Interviewer: The target is the plasmid replication, integration and excision activator from Nocardia: MALKDLRFTVAFNEAFEKGLVLVGEIEPDTEYNQNRNAPARQKVDPVTGLRQWKATATNPAETNPKKSSIQVIFLADVAPVPSTPEVLPGMRSIVLENVTLQPKVTGQGEFKTLGWTVRATGIAGDNSGAKVPAADPGAARPARSDSKAA

The starting minibinder is: SLAGLSPSEKKAYKKLRDDMMEEMIESVNELALKLLSEGGITFKELIAKLDERVAEGRAKFQVKKAEFLAN

In silico complex, binder last:
């Protein structure tokens, strides 16, 4: 069993002792498609069968500025919708639910190193499956189905 | 740091680099699996030991890189 096949369940406060700050929007995590005429497909996690959503976050506990920005992959049928207020424009404090960490190789050439894939199933205080009428341009293209590539 | 290398020297450098980085990654994977099989390790302890192993591999590569460029 290779390390890349393991996902470590960890408490949010253990992994991110000073919390996380969401930067920008949570978006569908789509497959790269060399065929520009084919629609982009949202990735599905093979372990859980759930759709993947990507987000960028800042880790205040990280002192190395090259590592402070991280990607979070949400595993959910619909995109999580944070309820926390913005602390700065486009930035919200969040608490992840059901966090797992998975080691991966990152970087190229002499900069290859150990990185981590951060996954969660949601955001605390979020009710993304609720009757939130926050229709965005993607409301008719929900997390459950095809996305078209331009 | 690569600016003065001939095409053949650049090829040799890339092979050295790629081989040593692959060795480092394999060493990290082996250490992680060993520590997990022994049990009792916390996630923070695992990260710290893996980071230390990466730092060792990078330091070893920098020594070999410097030797390569000196000749």
């Amino acid at each position: 069993m290779a390390l890349k096949d393991l996902r470590f369940t960890v408490a949010f406060n253990e992994a991110f002792e000073k919390g996380l700050v969401l930067v920008g929007e949570i978006e569908p995590d789509t497959e790269y498609n060399q065929n520009r005429n084919a629609p982009a497909r949202q990735k599905v996690d093979p372990v859980t069968g759930l759709r993947q959503w990507k987000a960028t976050a800042t880790n205040p506990a990280e002192t190395n500025p090259k590592k402070s920005s991280i990607q979070v992959i949400f595993l959910a049928d619909v995109a999580p919708v944070p309820s926390t207020p913005e602390v700065l424009p486009g930035m919200r404090s969040i608490v992840l639910e059901n966090v797992t960490l998975q080691p991966k190789v990152t970087g190229q050439g002499e900069f290859k190193t150990l990185g981590w894939t951060v996954r969660a199933t949601g955001i605390a205080g979020d009710n993304s499956g609720a009757k939130v009428p926050a229709a965005d341009p993607g409301a008719a293209r929900p997390a459950r189905s095809d996305s078209k590539a331009a | 740091s690569l600016a003065g290398l001939s095409p053949s020297e650049k090829k040799a450098y890339k092979k050295l680099r790629d081989d040593m980085m692959e060795e480092m990654i394999e060493s990290v994977n082996e250490l992680a699996l060993k520590l997990l099989s022994e049990g009792g390790i916390t996630f923070k302890e695992l990260i710290a030991k893996l980071d230390e192993r990466v730092a060792e591999g990078r330091a070893k590569f920098q020594v070999k890189k410097a030797e390569f460029l000196a000749n």

Designer: Nothing here is measured in a lab; every structure and effect is a computed prediction.

Interviewer: The binder's Q62, in helix 2, hydrogen-bonds to target E110. Is Q62H bad news for binding?

Designer: Neither good nor bad, by prediction. H62 makes no lasting target contact, which suggests the bond is dispensable. The starting sequence remains the working design.

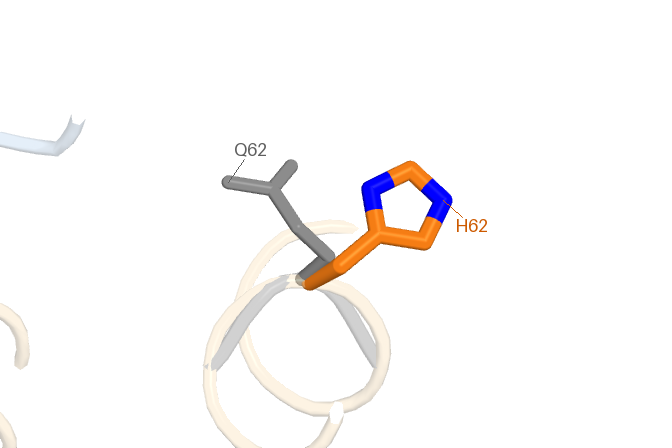
Q62H, with the old binder laid onto the new pose, the old side chain gray and the new orange; target residues, blue in close-ups, are too distant to draw here. Here and below, any dashes link polar atoms that lie close in one sampled model; the text goes by what most predictions agree on, which may be fewer bonds.

Interviewer: R17, in helix 1, rests against target G109 and E110. Does R17F give the target a stronger partner?

Designer: No, a weaker one is predicted, so R17 stays. The variant's placement is too uncertain for contacts to explain why.

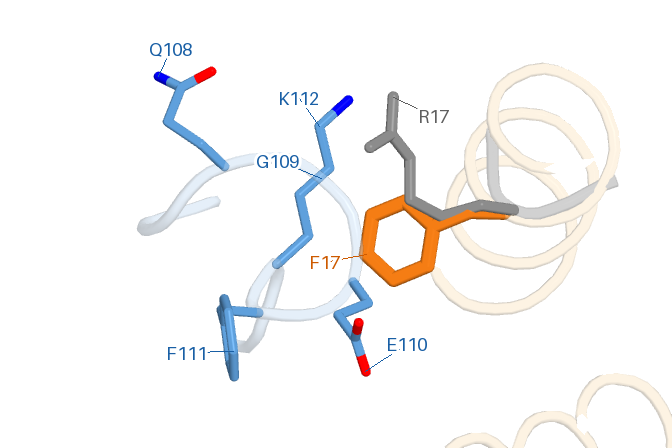
R17F laid onto the earlier design's pose, with target residues Q108 through K112.

Interviewer: I25, in helix 1, touches target V105. Is I25Q deleterious to binding?

Designer: No, it is predicted to be highly advantageous, and it enters the working design. Q25 still touches V105 and hydrogen-bonds to the backbone of target P103 and V105. Its amide probably satisfies polar groups on this strand, which isoleucine cannot do. Elsewhere, binder M21 reaches target V105, binder D51 reaches target L114, and Q62 loses its bond.

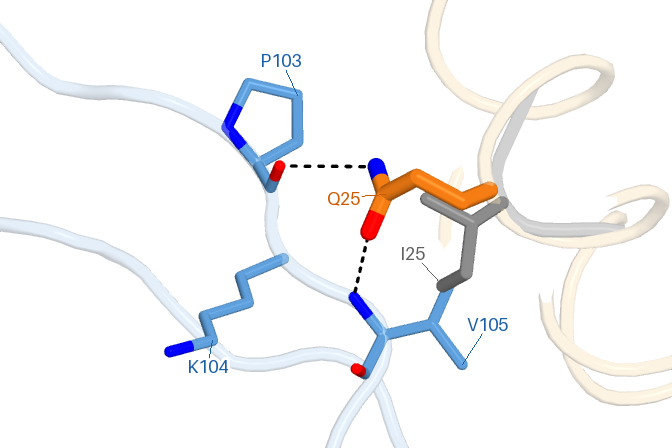
I25Q beside target P103, K104 and V105, with the old binder laid onto the new pose.

Interviewer: Y13, in helix 1, hydrogen-bonds to target E110. Would the Y13K variant hurt the binder's grip?

Designer: Yes, predicted binding weakens sharply, so Y13 stays. Lysine could in principle pair with glutamate, but K13 finds no stable partner, and binder Q62 regaining its bond does not compensate. Tyrosine's rigid ring may hold its hydroxyl where a flexible lysine does not settle.

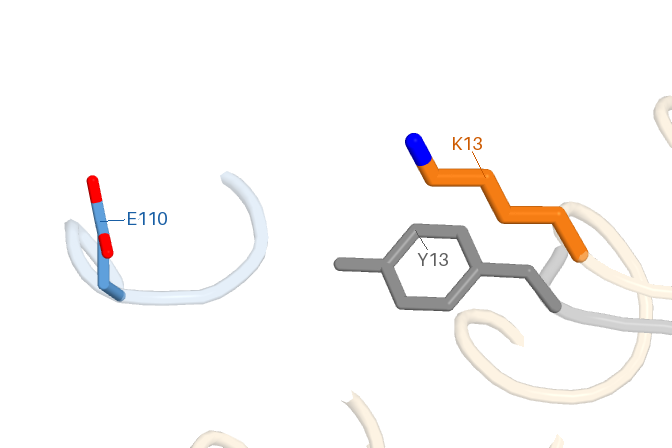
Y13K with target E110.

Interviewer: T42, in the binder's loop, grazes target E14. What would you anticipate from T42S?

Designer: Essentially no predicted change, and T42 stays. Serine brushes E14 just as lightly, so threonine's methyl group seems to contribute little.

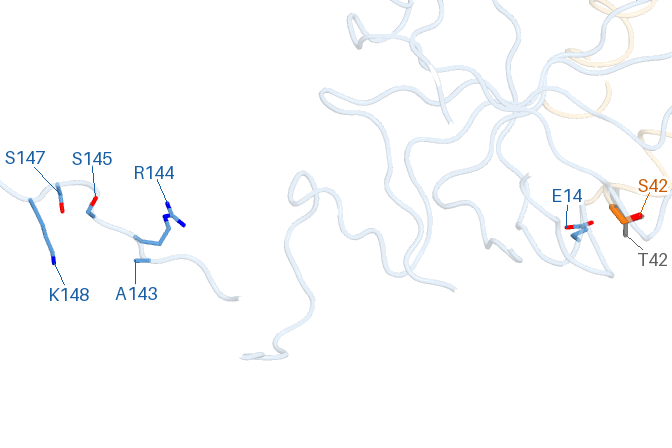
T42S with target E14, A143, R144, S145, S147 and K148.

Interviewer: M21, in helix 1, lies against target V105 and K112. Is M21D bad news?

Designer: No, the prediction is good news, and the replacement is kept. D21 gives up V105 but forms a salt bridge with target K112, bonds to the backbone of G109 and touches Q108. Binder V54, R58 and Q62 also gain contacts on that target loop. A carboxylate probably suits its lysine and exposed backbone better than methionine does.

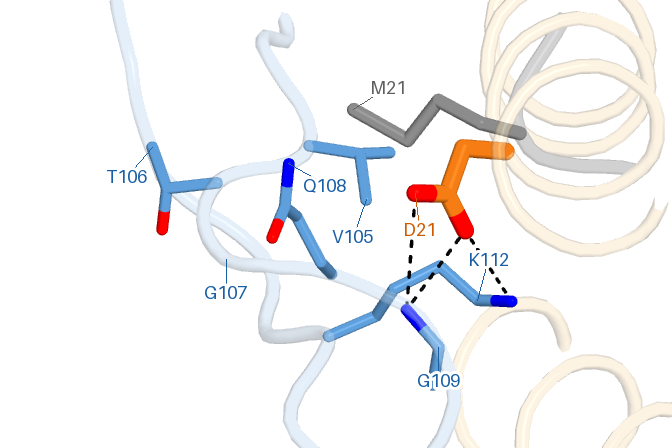
M21D with target V105 through G109, and K112.

Interviewer: R58, in helix 2, touches target E110 and K112 and bonds to the K112 backbone. Does R58N make a stronger partner than the working design?

Designer: No, an equivalent one is expected, so R58 stays. N58 keeps those contacts and adds a bond to the E110 backbone. Reaching the backbone may matter more here than positive charge.

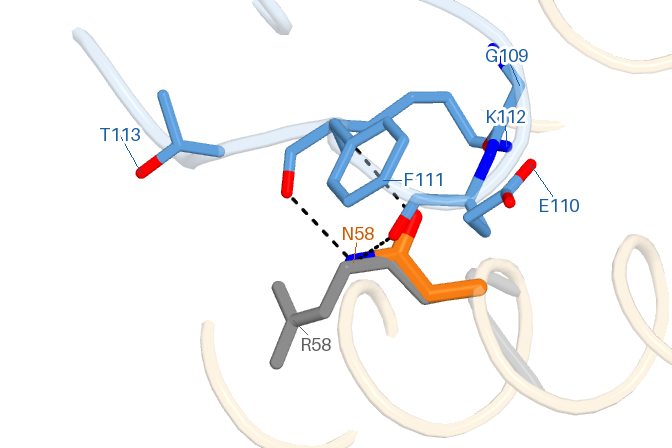
R58N with target G109 through T113.

Interviewer: M24, in helix 1, sits against target V105 and K112. Is M24W deleterious?

Designer: Yes, as modelled, so M24 stays. W24 touches the same residues, but binder R17 loses target Q108 and G109, and binder D21 loses its G109 bond. The bulky ring probably displaces the loop, outweighing new contacts made by binder V54 and Q62.

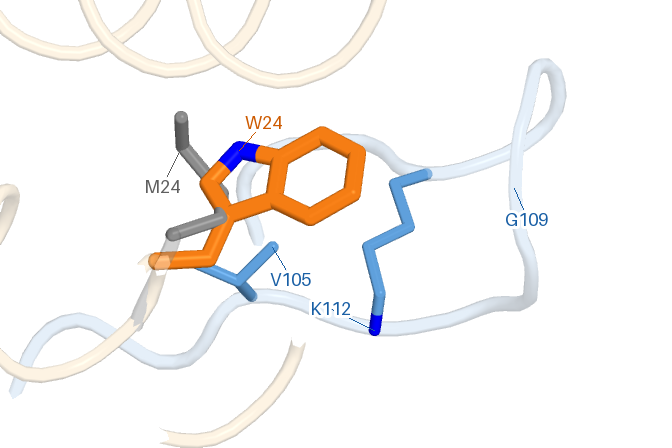
M24W with target V105, G109 and K112.

Interviewer: V28, in helix 1, meets target P103 and V105. Would V28L hurt the grip?

Designer: No, binding is predicted to hold steady, and V28 stays. L28 only skims target K104, V105 and L114, while some contacts elsewhere shift. The position appears to tolerate a slightly larger nonpolar residue without benefiting.

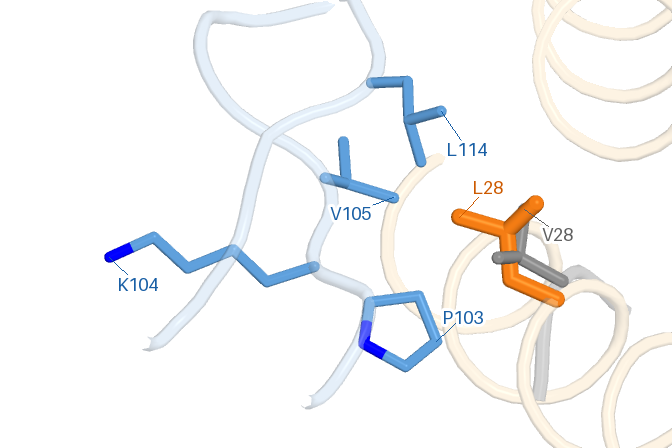
V28L with target P103, K104, V105 and L114.

Interviewer: I47, in helix 2, leans on target W116. What would you expect from I47E?

Designer: A predicted improvement, which carries forward. E47 still lies against W116 and now hydrogen-bonds to it. Glutamate can accept a bond from the tryptophan ring's NH, though that alone does not establish the cause of the gain.

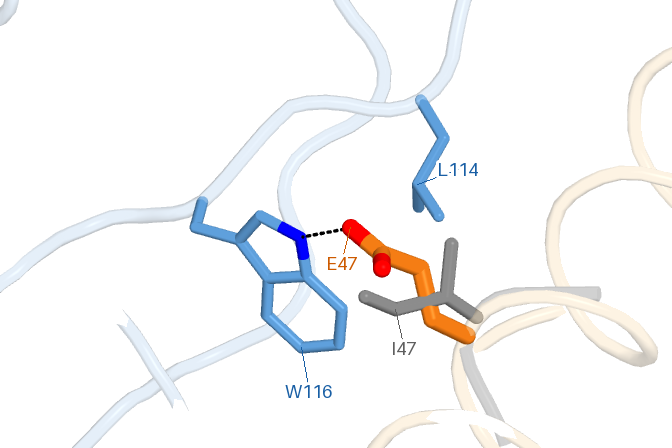
I47E with target L114 and W116.

Interviewer: Binder Q25 bonds to the backbone of target P103 and V105. Is Q25V bad news?

Designer: Yes, the prediction is bad news, so Q25 stays. Valine touches V105 but cannot make those bonds, and binder V28 loses target P103 while binder V54 loses target L114. With isoleucine and valine both trailing glutamine, backbone bonding is the likely advantage.

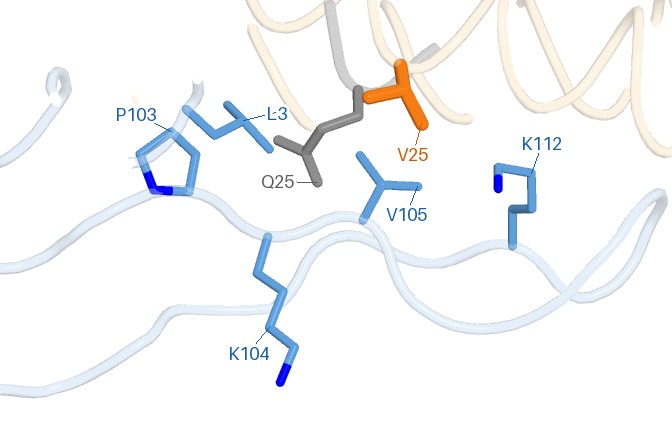
Q25V with target L3, P103, K104, V105 and K112.

Interviewer: L50, in helix 2, nestles among target P103, L114 and W116. Does L50V give a stronger partner?

Designer: No, a far weaker one is predicted, and L50 stays. V50 reaches only L114. Binder F43 also loses target F8 and A15, and binder D51 loses L114. Valine seems too short to fill this hydrophobic patch.

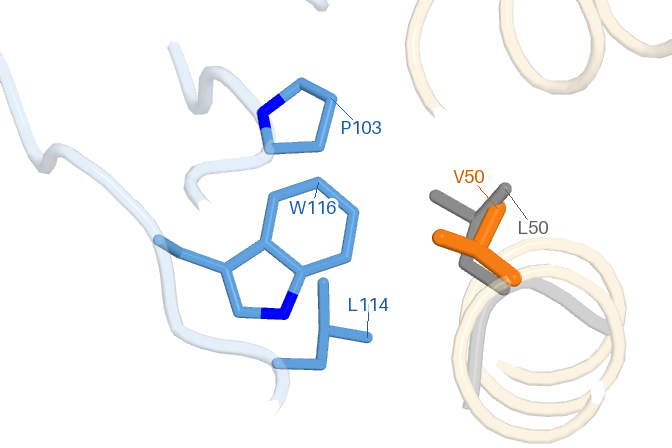
L50V with target P103, L114 and W116.

Interviewer: Binder E47 touches and hydrogen-bonds to target W116. Is E47V deleterious?

Designer: No, it is computed to be neutral, and E47 stays. V47 has only faint contact with target L114 and W116. Since the bond goes without a clear cost, the contacts don't explain glutamate's advantage over isoleucine.

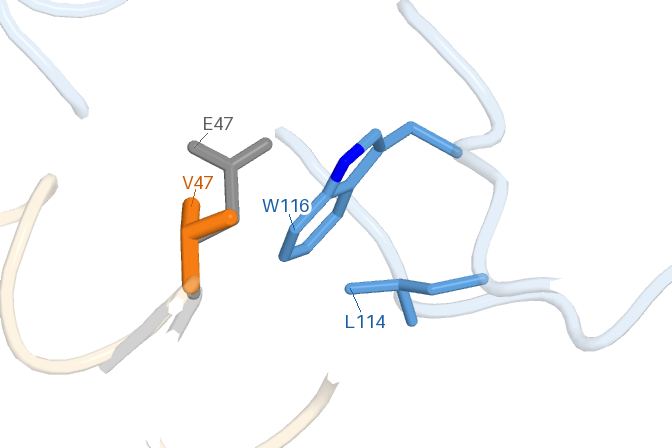
E47V with target L114 and W116.

Interviewer: G40, in the binder's loop, has no consistent target contact. Would G40H loosen the grip?

Designer: No, modelled binding holds steady, and G40 stays. Histidine finds no regular partner either, probably because it lies outside the interface.

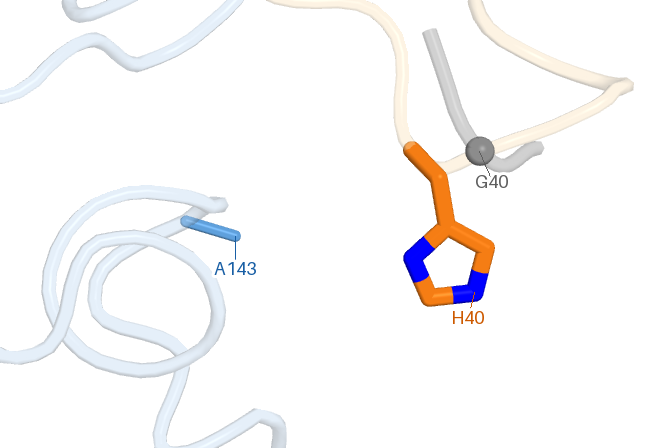
G40H with target A143.

Interviewer: Back at binder L50, against target P103, L114 and W116, what would you anticipate from L50Y?

Designer: A steep predicted decline, so leucine stays. Y50 keeps those neighbours and adds target F8, but binder Q25 loses its backbone bonds and D21 its salt bridge. The larger ring may push the partners out of alignment.

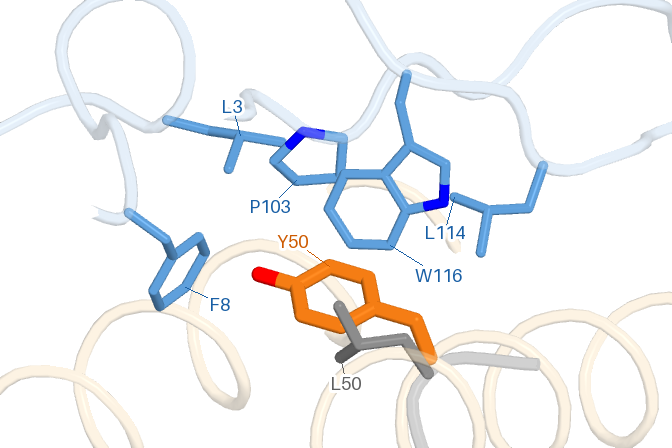
L50Y with target L3, F8, P103, L114 and W116.

Interviewer: I41, in the binder's loop, makes no lasting contact with the target. Is I41V bad news?

Designer: The prediction is neither good nor bad, and I41 stays. V41 is similarly uninvolved, so trimming it presumably leaves the interface alone.

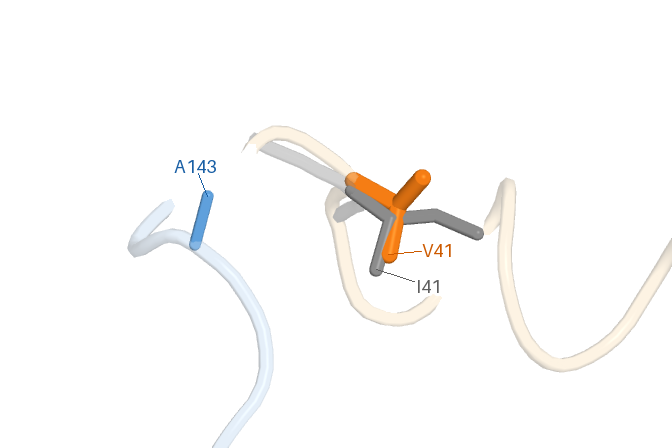
I41V with target A143.

Interviewer: V54, in helix 2, rests on target K112, T113 and L114. Does V54Q make a stronger partner?

Designer: No, a much weaker one is expected, so V54 stays. Q54 gains a bond to the K112 backbone and still touches K112 and T113, but loses L114. That bond probably cannot repay the cost of fitting a longer, polar side chain into a snug nonpolar spot.

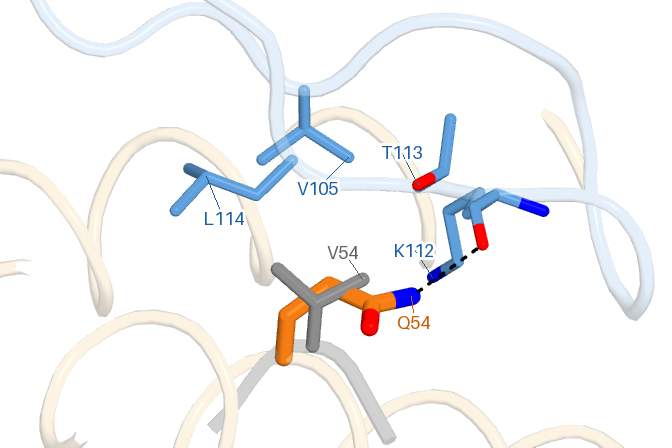
V54Q with target V105, K112, T113 and L114.

Interviewer: Which design ranks best overall?

Designer: The one carrying M21D, I25Q and I47E, which has a confidently modelled interface and is predicted to bind far better than the start: SLAGLSPSEKKAYKKLRDDMDEEMQESVNELALKLLSEGGITFKELEAKLDERVAEGRAKFQVKKAEFLAN

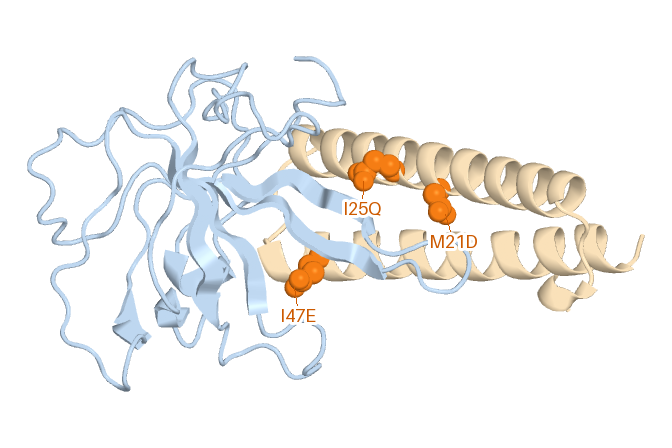
The final complex, with the target pale blue, the binder pale orange and side chains that differ from the start as orange spheres.

Interviewer: What does this target want from a binder?

Designer: The predictions favor well-placed polar groups along helix 1: glutamine at 25 for the backbone of target P103 and V105, aspartate at 21 for target G109 and K112, and tyrosine at 13 and arginine at 17 beside the same target loop.

They also favor nonpolar side chains of fitting size: leucine at 50 against target P103, L114 and W116, valine at 54 against target L114, and methionine at 24 against target V105. Binder L33, L36, F43 and L46 cover the target's hydrophobic surface around L6 and F8, and binder K65 pairs with target E110, though no variant tests these. At 47, glutamate and valine fare similarly, and binder positions 28, 40, 41, 42, 58 and 62 tolerate the replacements tried.

The predictions argue against phenylalanine at 17, tryptophan at 24, lysine at 13, a branched nonpolar residue at 25, glutamine at 54, and either valine or tyrosine at 50. An added contact appears to be a poor trade when it disrupts the backbone bonds at 25 or the close nonpolar packing beside them.